# Fitting a minibinder to the ferric uptake regulation protein

The target, ferric uptake regulation protein: MNAQTQQNLTKNQSLVMNALSNAHQPLSAYMILDKLRDDGFRAPLQVYRALEKLVEFGLVHRLESLNAFVACTHTQAECCSQHHGSVAFAICESCGQVTEFHDHEIDHRLERWVNDSKFKAEKTTIEIRGLCAACAA

The starting binder, 76 residues long: GEAIIDLAQLNEEEQRIARAYSELLREAGGSPERFYRLFRDFARRYGAISALFVDFLLLWYEVAQKEGKRVRVREN

Predicted complex (target, then binder):
Amino acid sequence: MNAQTQQNLTKNQSLVMNALSNAHQPLSAYMILDKLRDDGFRAPLQVYRALEKLVEFGLVHRLESLNAFVACTHTQAECCSQHHGSVAFAICESCGQVTEFHDHEIDHRLERWVNDSKFKAEKTTIEIRGLCAACAA
Amino acid sequence: GEAIIDLAQLNEEEQRIARAYSELLREAGGSPERFYRLFRDFARRYGAISALFVDFLLLWYEVAQKEGKRVRVREN
Repeated sequence: MNAQTQQNLTKNQSLVMNALSNAHQPLSAYMILDKLRDDGFRAPLQVYRALEKLVEFGLVHRLESLNAFVACTHTQAECCSQHHGSVAFAICESCGQVTEFHDHEIDHRLERWVNDSKFKAEKTTIEIRGLCAACAA
Repeated sequence: GEAIIDLAQLNEEEQRIARAYSELLREAGGSPERFYRLFRDFARRYGAISALFVDFLLLWYEVAQKEGKRVRVREN
């Protein structure tokens, strides 16, 4: 699948995706539910089912340290849905900016450890918390 | 009133986690302080299986608290 042009999101999935893309910061599931209340989101299960699919499709990432979600900023095929353990996030604790990145050297070293230890890796998330350049100045 | 988590709307893995969550709710006895204390360990245990579903259970609790309702898991 070419994820950018072949994914047909449901109405609820599209609403959640748009809310995350327009926020320019992480949103908790509660913030998503509250933000979309007037669009027919009344029950937490509606948010959960939409997020479940969006994460599965690689369009959304869950930030474990914040219990929050961000829209993926890369082409989905390159970094998010196609590689084990390669996604990293730098999270600014002052302004909420999140920078998604990956680094082939990090990927290589993690893959080597996983292979050497015979660990069955299903998901890797790397989160760096601190201050962005603007907030650190 | 009550905020109902209906097991019939959940798959088998979610139902297993939700049943454990029901026990946690009973042990918390309606105390938010006890709920959050118990939920921390619950989330470590069940988050390894489905972090997203554990987030859903927390969301459900927080929505119910804001609305003055108690969360209950319903078998039927």

The site centred on a target helix bearing Pro44, Leu45, Tyr48, Arg49 and Glu52, flanked by Ala29 and Tyr30 on another helix and by Arg62 and Phe69 on strands. The binder covered it mainly with helix 3, helped by helix 1 and a nearby loop. All structures and binding outcomes here were predicted by a model, not measured.

## Around the target's Tyr48

The first mutant combined E14Y and V63I. The binder's Glu14, in helix 1, had hydrogen-bonded to target Tyr48 and formed a salt bridge with Arg49, while Val63, in helix 3, touched target Tyr30. After these changes, predicted binding was far looser. The model found no reliable pose, possibly because tyrosine could not replace the charge pairing.

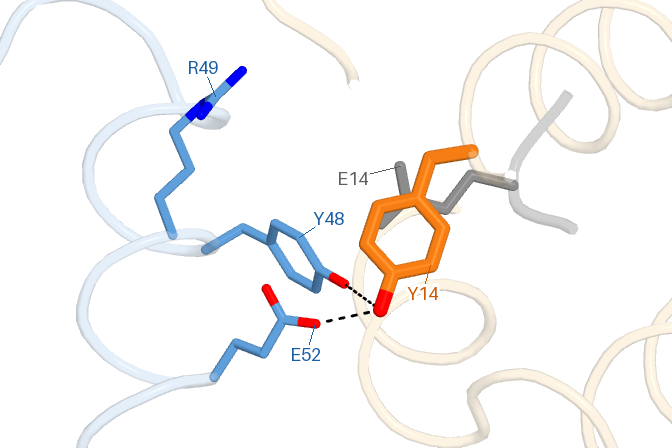
E14Y beside target Tyr48, Arg49 and Glu52, with the old side chain gray, the new one orange and the target's residues blue. Dashes in these pictures mark polar contacts in a single prediction; the discussion ignores those that don't recur across predictions.

L52A and F53L shrank two neighbours in helix 3. Both had rested on target Tyr48, with Leu52 also reaching target Glu52 and Phe69. Against the incumbent, still the starting design, this mutant was predicted to bind far more weakly. It could not be placed with confidence, suggesting that too much hydrophobic surface had gone.

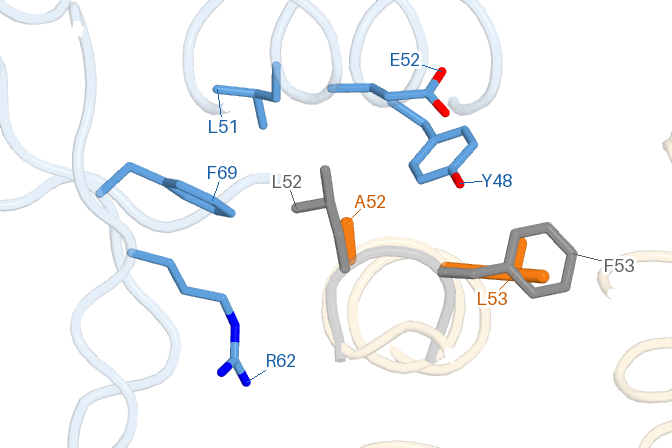
L52A and F53L laid onto the earlier pose, near target Tyr48, Glu52 and Phe69.

## Beside the target's Pro44 and Tyr30

W60E and E62Q lay farther along helix 3, where Trp60 had leaned on target Pro44 and Glu62 had no steady partner. According to the model, the pair greatly increased binding, and this mutant became the incumbent. Glu60 still touched Pro44, Gln62 met target Tyr30, and the binder's Glu14, Ala51 and Leu52 gained packing against target Tyr48, Arg62 and Val55, respectively. Shedding a bulky ring or neutralising position 62 may have let the helix settle closer.

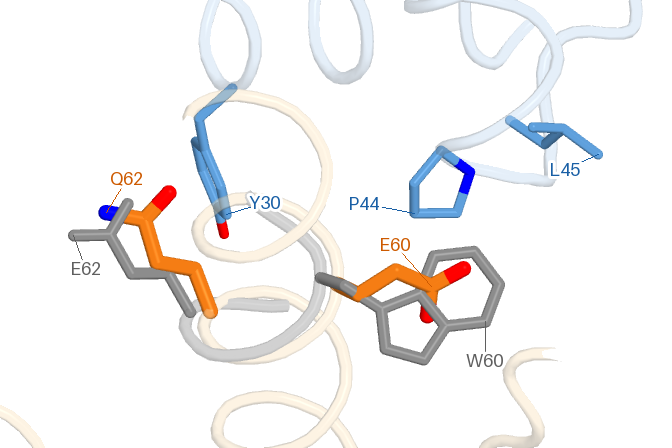
W60E and E62Q with target Tyr30, Pro44 and Leu45.

## Facing the target's arginines

E14I removed the binder's glutamate from target Tyr48 and Arg49, while A51S added a hydroxyl where helix 3 touched target Arg62. With both in place, the binder was expected to hold far more loosely. Ser51 hydrogen-bonded to Arg62, but Ile14 only grazed Tyr48. The new bond probably could not repay the loss of glutamate's polar contacts.

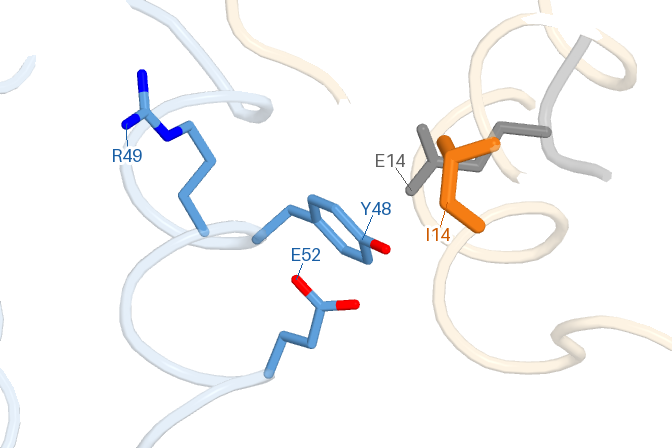
E14I near target Tyr48, Arg49 and Glu52.

E14K and D55A replaced the binder's acids that paired with target Arg49 and Arg62, respectively. Compared with the incumbent, modelled binding was far weaker. No dependable pose emerged. Lysine might have suited the nearby target Glu52, but it also brought positive charge toward Arg49, and alanine could offer Arg62 no salt bridge.

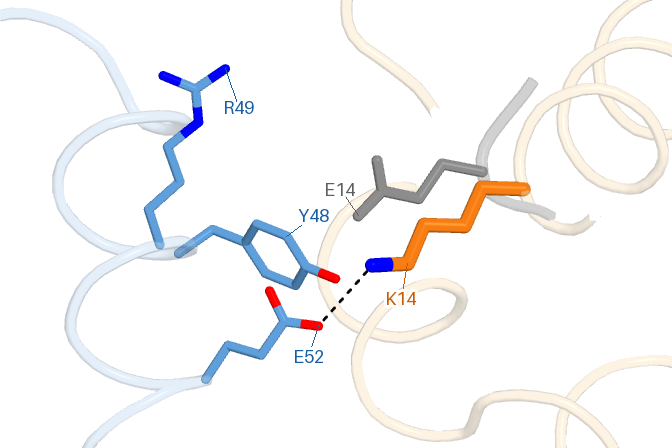
E14K alongside target Tyr48, Arg49 and Glu52.

## Along the target's central helix

L52F enlarged the binder's leucine lying among target Tyr48, Glu52, Val55 and Phe69, and E60N shortened the side chain on target Pro44. The model indicated a large drop in binding. Phe52 kept those partners and added target Leu51, but Asn60 scarcely reached Pro44, and the binder's Glu14 and Ala51 lost packing. The ring may have wedged the surfaces apart, though the asparagine could also have been responsible.

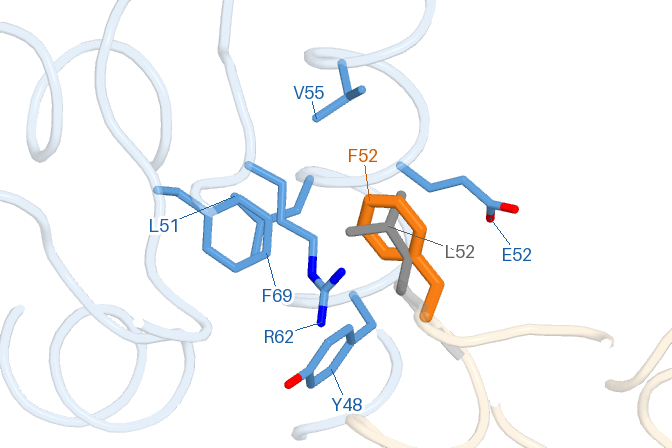
L52F among target Tyr48, Leu51, Glu52, Val55 and Phe69.

L10F changed a binder loop residue that had only brushed target Arg49. With it came F56Y, at a helix 3 ring resting on target Pro44, Leu45 and Tyr48. After these changes, predicted binding was tighter, and both joined the incumbent. Phe10 lay against target Leu45 and Arg49, and Tyr56 kept the old ring's partners, although the binder's Glu14 lost its packing on Tyr48. Added surface from the loop was a plausible cause, but neither change was tested alone.

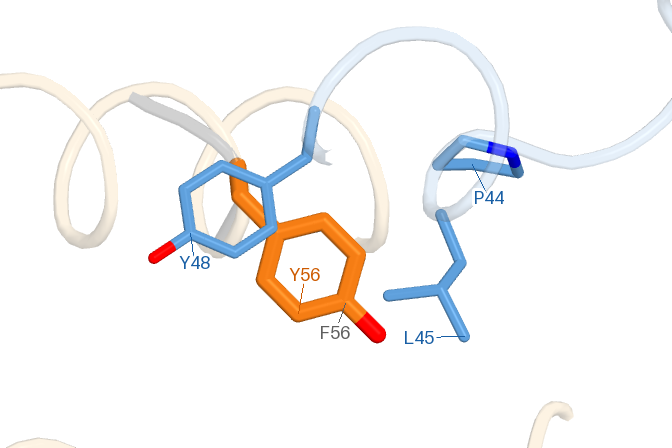
F56Y against target Pro44, Leu45 and Tyr48.

## From the target's strands to Tyr30

L52A trimmed the binder's leucine between the target's central helix and Phe69, while Q62E put an acid back where glutamine touched target Tyr30. Set against the new incumbent, the mutant was computed to bind far more weakly. Ala52 barely reached target Tyr48 and Glu62 had no lasting contact, so lost packing at either position could have explained it.

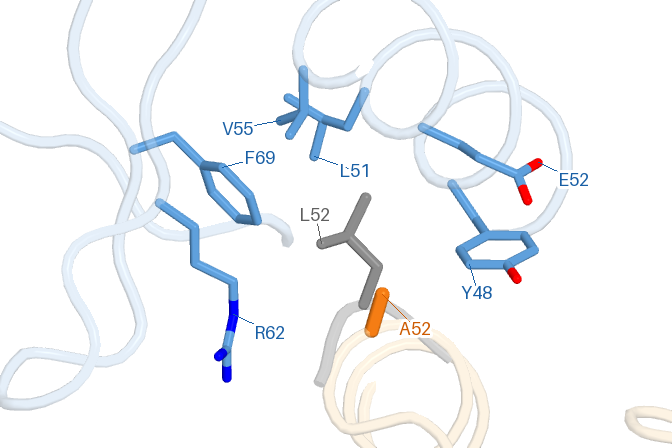
L52A facing target Tyr48, Glu52, Val55 and Phe69.

A51E and L59Y came next. The binder's Ala51 had touched target Arg62, and its Leu59 had nestled among target Ala29, Tyr30, Leu33, Pro44 and Val47. In the model, binding fell sharply. Glu51 formed salt bridges with target Arg62 and Lys123, but sat near the like-charged Glu64. Tyr59 reached target Tyr48 and lost Ala29 and Val47, suggesting that the ring fitted poorly into leucine's niche.

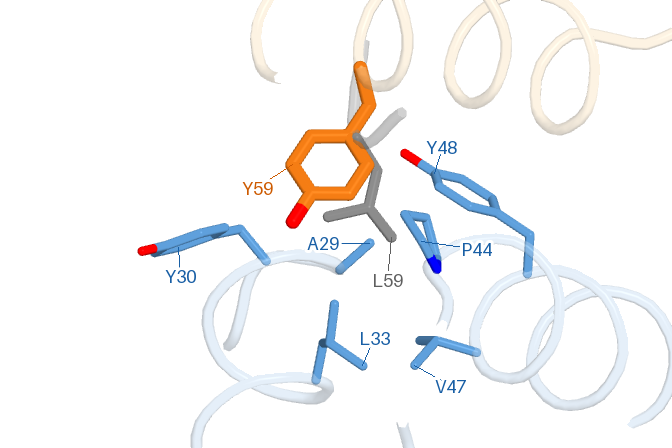
L59Y among target Ala29, Tyr30, Leu33, Pro44, Val47 and Tyr48.

L52Y and Q62Y put tyrosines in place of the binder's leucine by target Tyr48 and Phe69 and its glutamine on target Tyr30. Afterwards, expected binding was far looser. Tyr62 still touched Tyr30, but Tyr52 kept only target Glu52 and Val55, and the binder's Glu14 lost its hydrogen bond to Tyr48. As with phenylalanine, a ring at position 52 seemed to disturb the surrounding fit.

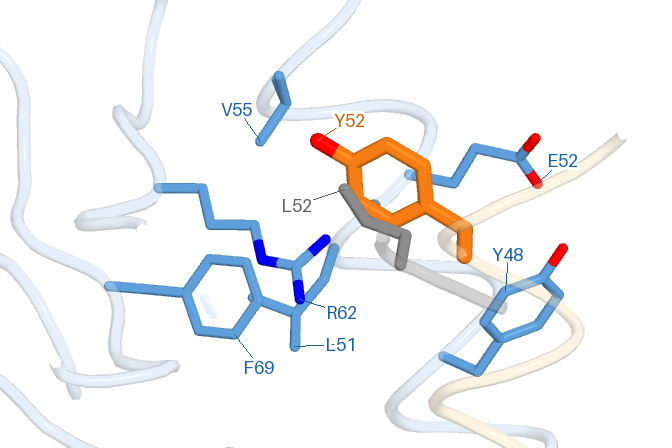
L52Y with target Tyr48, Glu52, Val55 and Phe69.

A51F enlarged the binder's alanine against target Arg62, and K66L replaced a helix 3 lysine that hydrogen-bonded to target Tyr30. Relative to the incumbent, predicted binding was far weaker. Both new side chains touched the same partners, but the hydrogen bond was gone and the binder's Gln62 left Tyr30. Those losses, or crowding at position 51, may have outweighed the added hydrophobic surface.

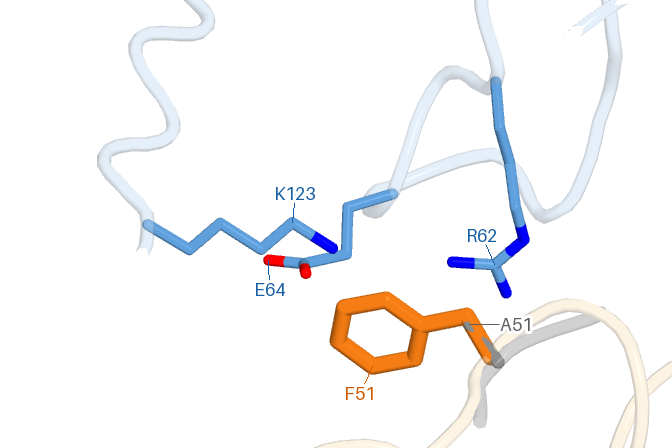
A51F near target Arg62, Glu64 and Lys123.

## The target's Pro44 to Arg49 stretch

E14W and E60W swapped tryptophans for the binder's glutamates, one bonded to target Tyr48 and Arg49, the other resting on target Pro44. According to the model, this greatly reduced binding. The pose was uncertain, but the result fitted the idea that position 14 needed its acid, and renewed bulk at position 60 may have added to the cost.

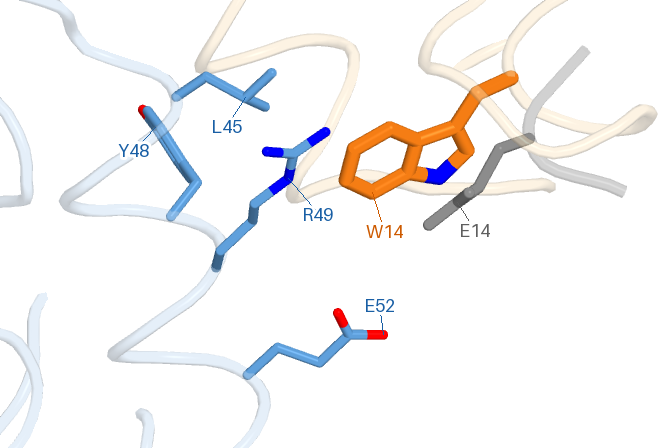
E14W beside target Leu45, Tyr48, Arg49 and Glu52.

F53V took a binder ring off target Tyr48, while L59P replaced the leucine lodged between target Tyr30 and Pro44. After these changes, the binder was predicted to hold far more loosely. The model settled on no clear placement. Proline lacks the backbone hydrogen that a helix relies on, so it may have distorted helix 3.

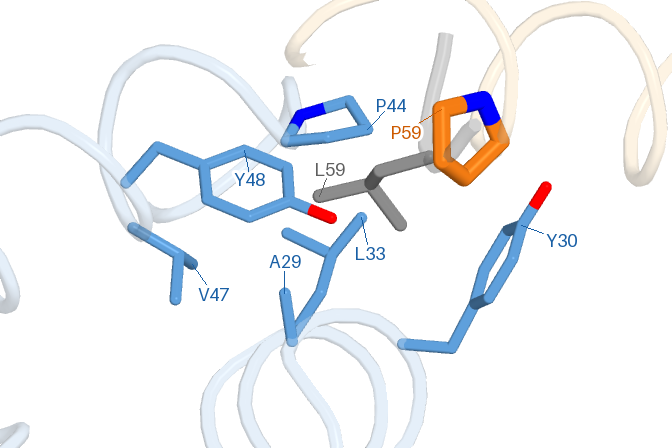
L59P near target Ala29, Tyr30, Leu33, Pro44 and Val47.

L52V shortened the binder's leucine spanning target Tyr48, Glu52, Val55 and Phe69, and Y56L removed the ring over target Pro44, Leu45 and Tyr48. Next to the incumbent, this mutant had weaker computed binding. Leu56 kept the ring's partners, but Val52 touched only Tyr48, and the binder's Glu14 lost its salt bridge. Valine probably lacked the necessary reach.

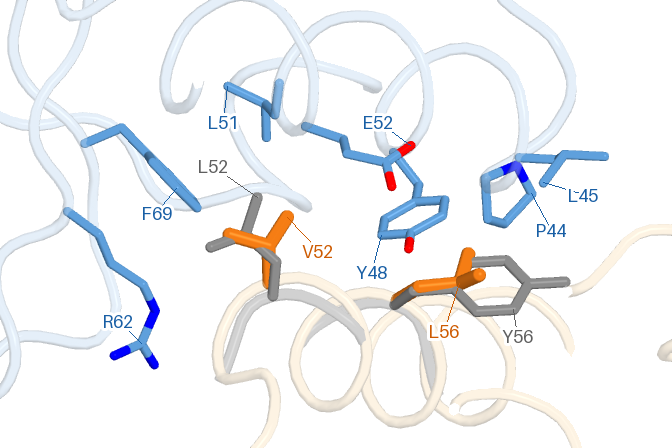
L52V and Y56L with target Pro44, Leu45, Tyr48, Glu52 and Phe69.

## The contact face of the binder's helix 3

Q62I and V63I changed binder residues that touched target Tyr30 and Pro44, respectively. The model showed binding essentially unaffected, so the incumbent stayed. Ile62 remained on Tyr30 and Ile63 spread across target Tyr30, Leu33 and Pro44, while the binder's Leu59 lost target Val47. Gains and losses in packing may have cancelled out.

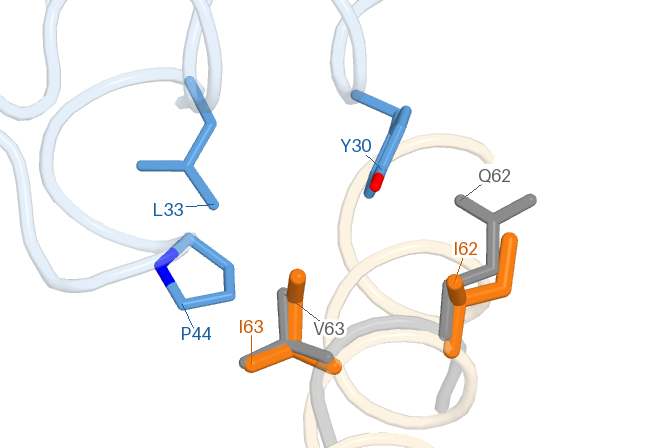
Q62I and V63I beside target Tyr30, Leu33 and Pro44.

L52P replaced the binder's leucine against target Tyr48 and Phe69, and E60R reversed the charge next to target Pro44. With these changes, predicted binding was far looser. There was no trustworthy pose to inspect. Proline likely disrupted both helix and packing, obscuring any effect of the arginine.

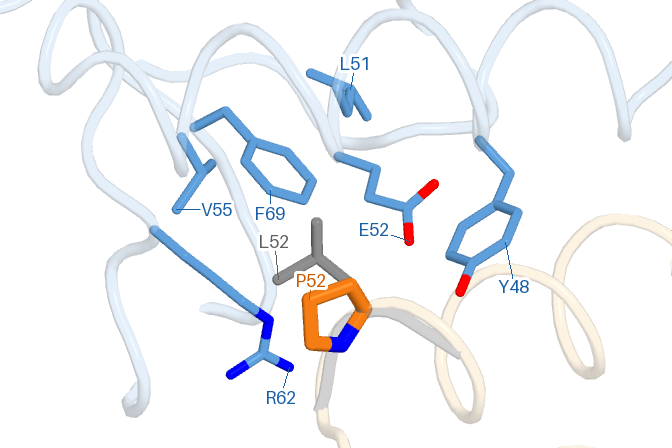
L52P laid onto the earlier pose, near target Tyr48, Glu52, Val55 and Phe69.

## The whole interface

The best design carried L10F, F56Y, W60E and E62Q, and was predicted to bind far more tightly than the start, with a confidently modelled interface.

Its sequence: GEAIIDLAQFNEEEQRIARAYSELLREAGGSPERFYRLFRDFARRYGAISALFVDYLLLEYQVAQKEGKRVRVREN

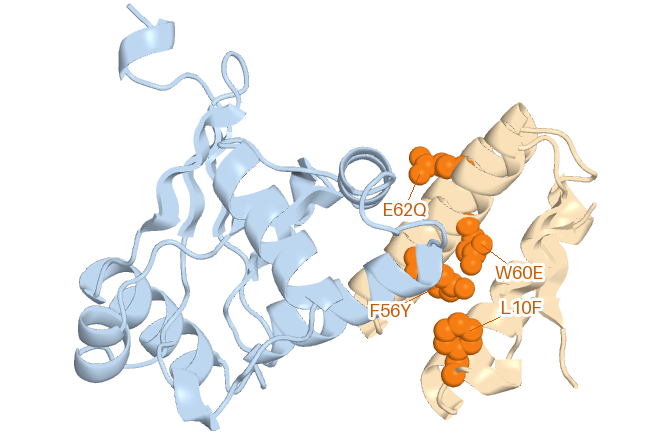
The final complex, with the target pale blue, the binder pale orange and side chains that differ from the start as orange spheres.

Because changes came in pairs, the preference at any one position was an inference. The predictions favored a hydrophobic face on the binder's helix 3, with Leu52 reaching target Tyr48, Val55 and Phe69, Leu59 between target Tyr30 and Pro44, and aromatic rings at positions 53 and 56 against Tyr48. Around that core, they favored acids at binder positions 14 and 55 to pair with target Arg49 and Arg62.

At the binder's edges, the preferred combination was phenylalanine at 10, a small alanine at 51, glutamate at 60, an uncharged residue such as glutamine at 62, and lysine at 66 to hydrogen-bond with target Tyr30. Isoleucines at 62 and 63 were tolerated. The predictions argued against replacing the binder's Glu14, shrinking or enlarging its Leu52, putting bulky rings at 51, 59 or 60, and placing proline in helix 3.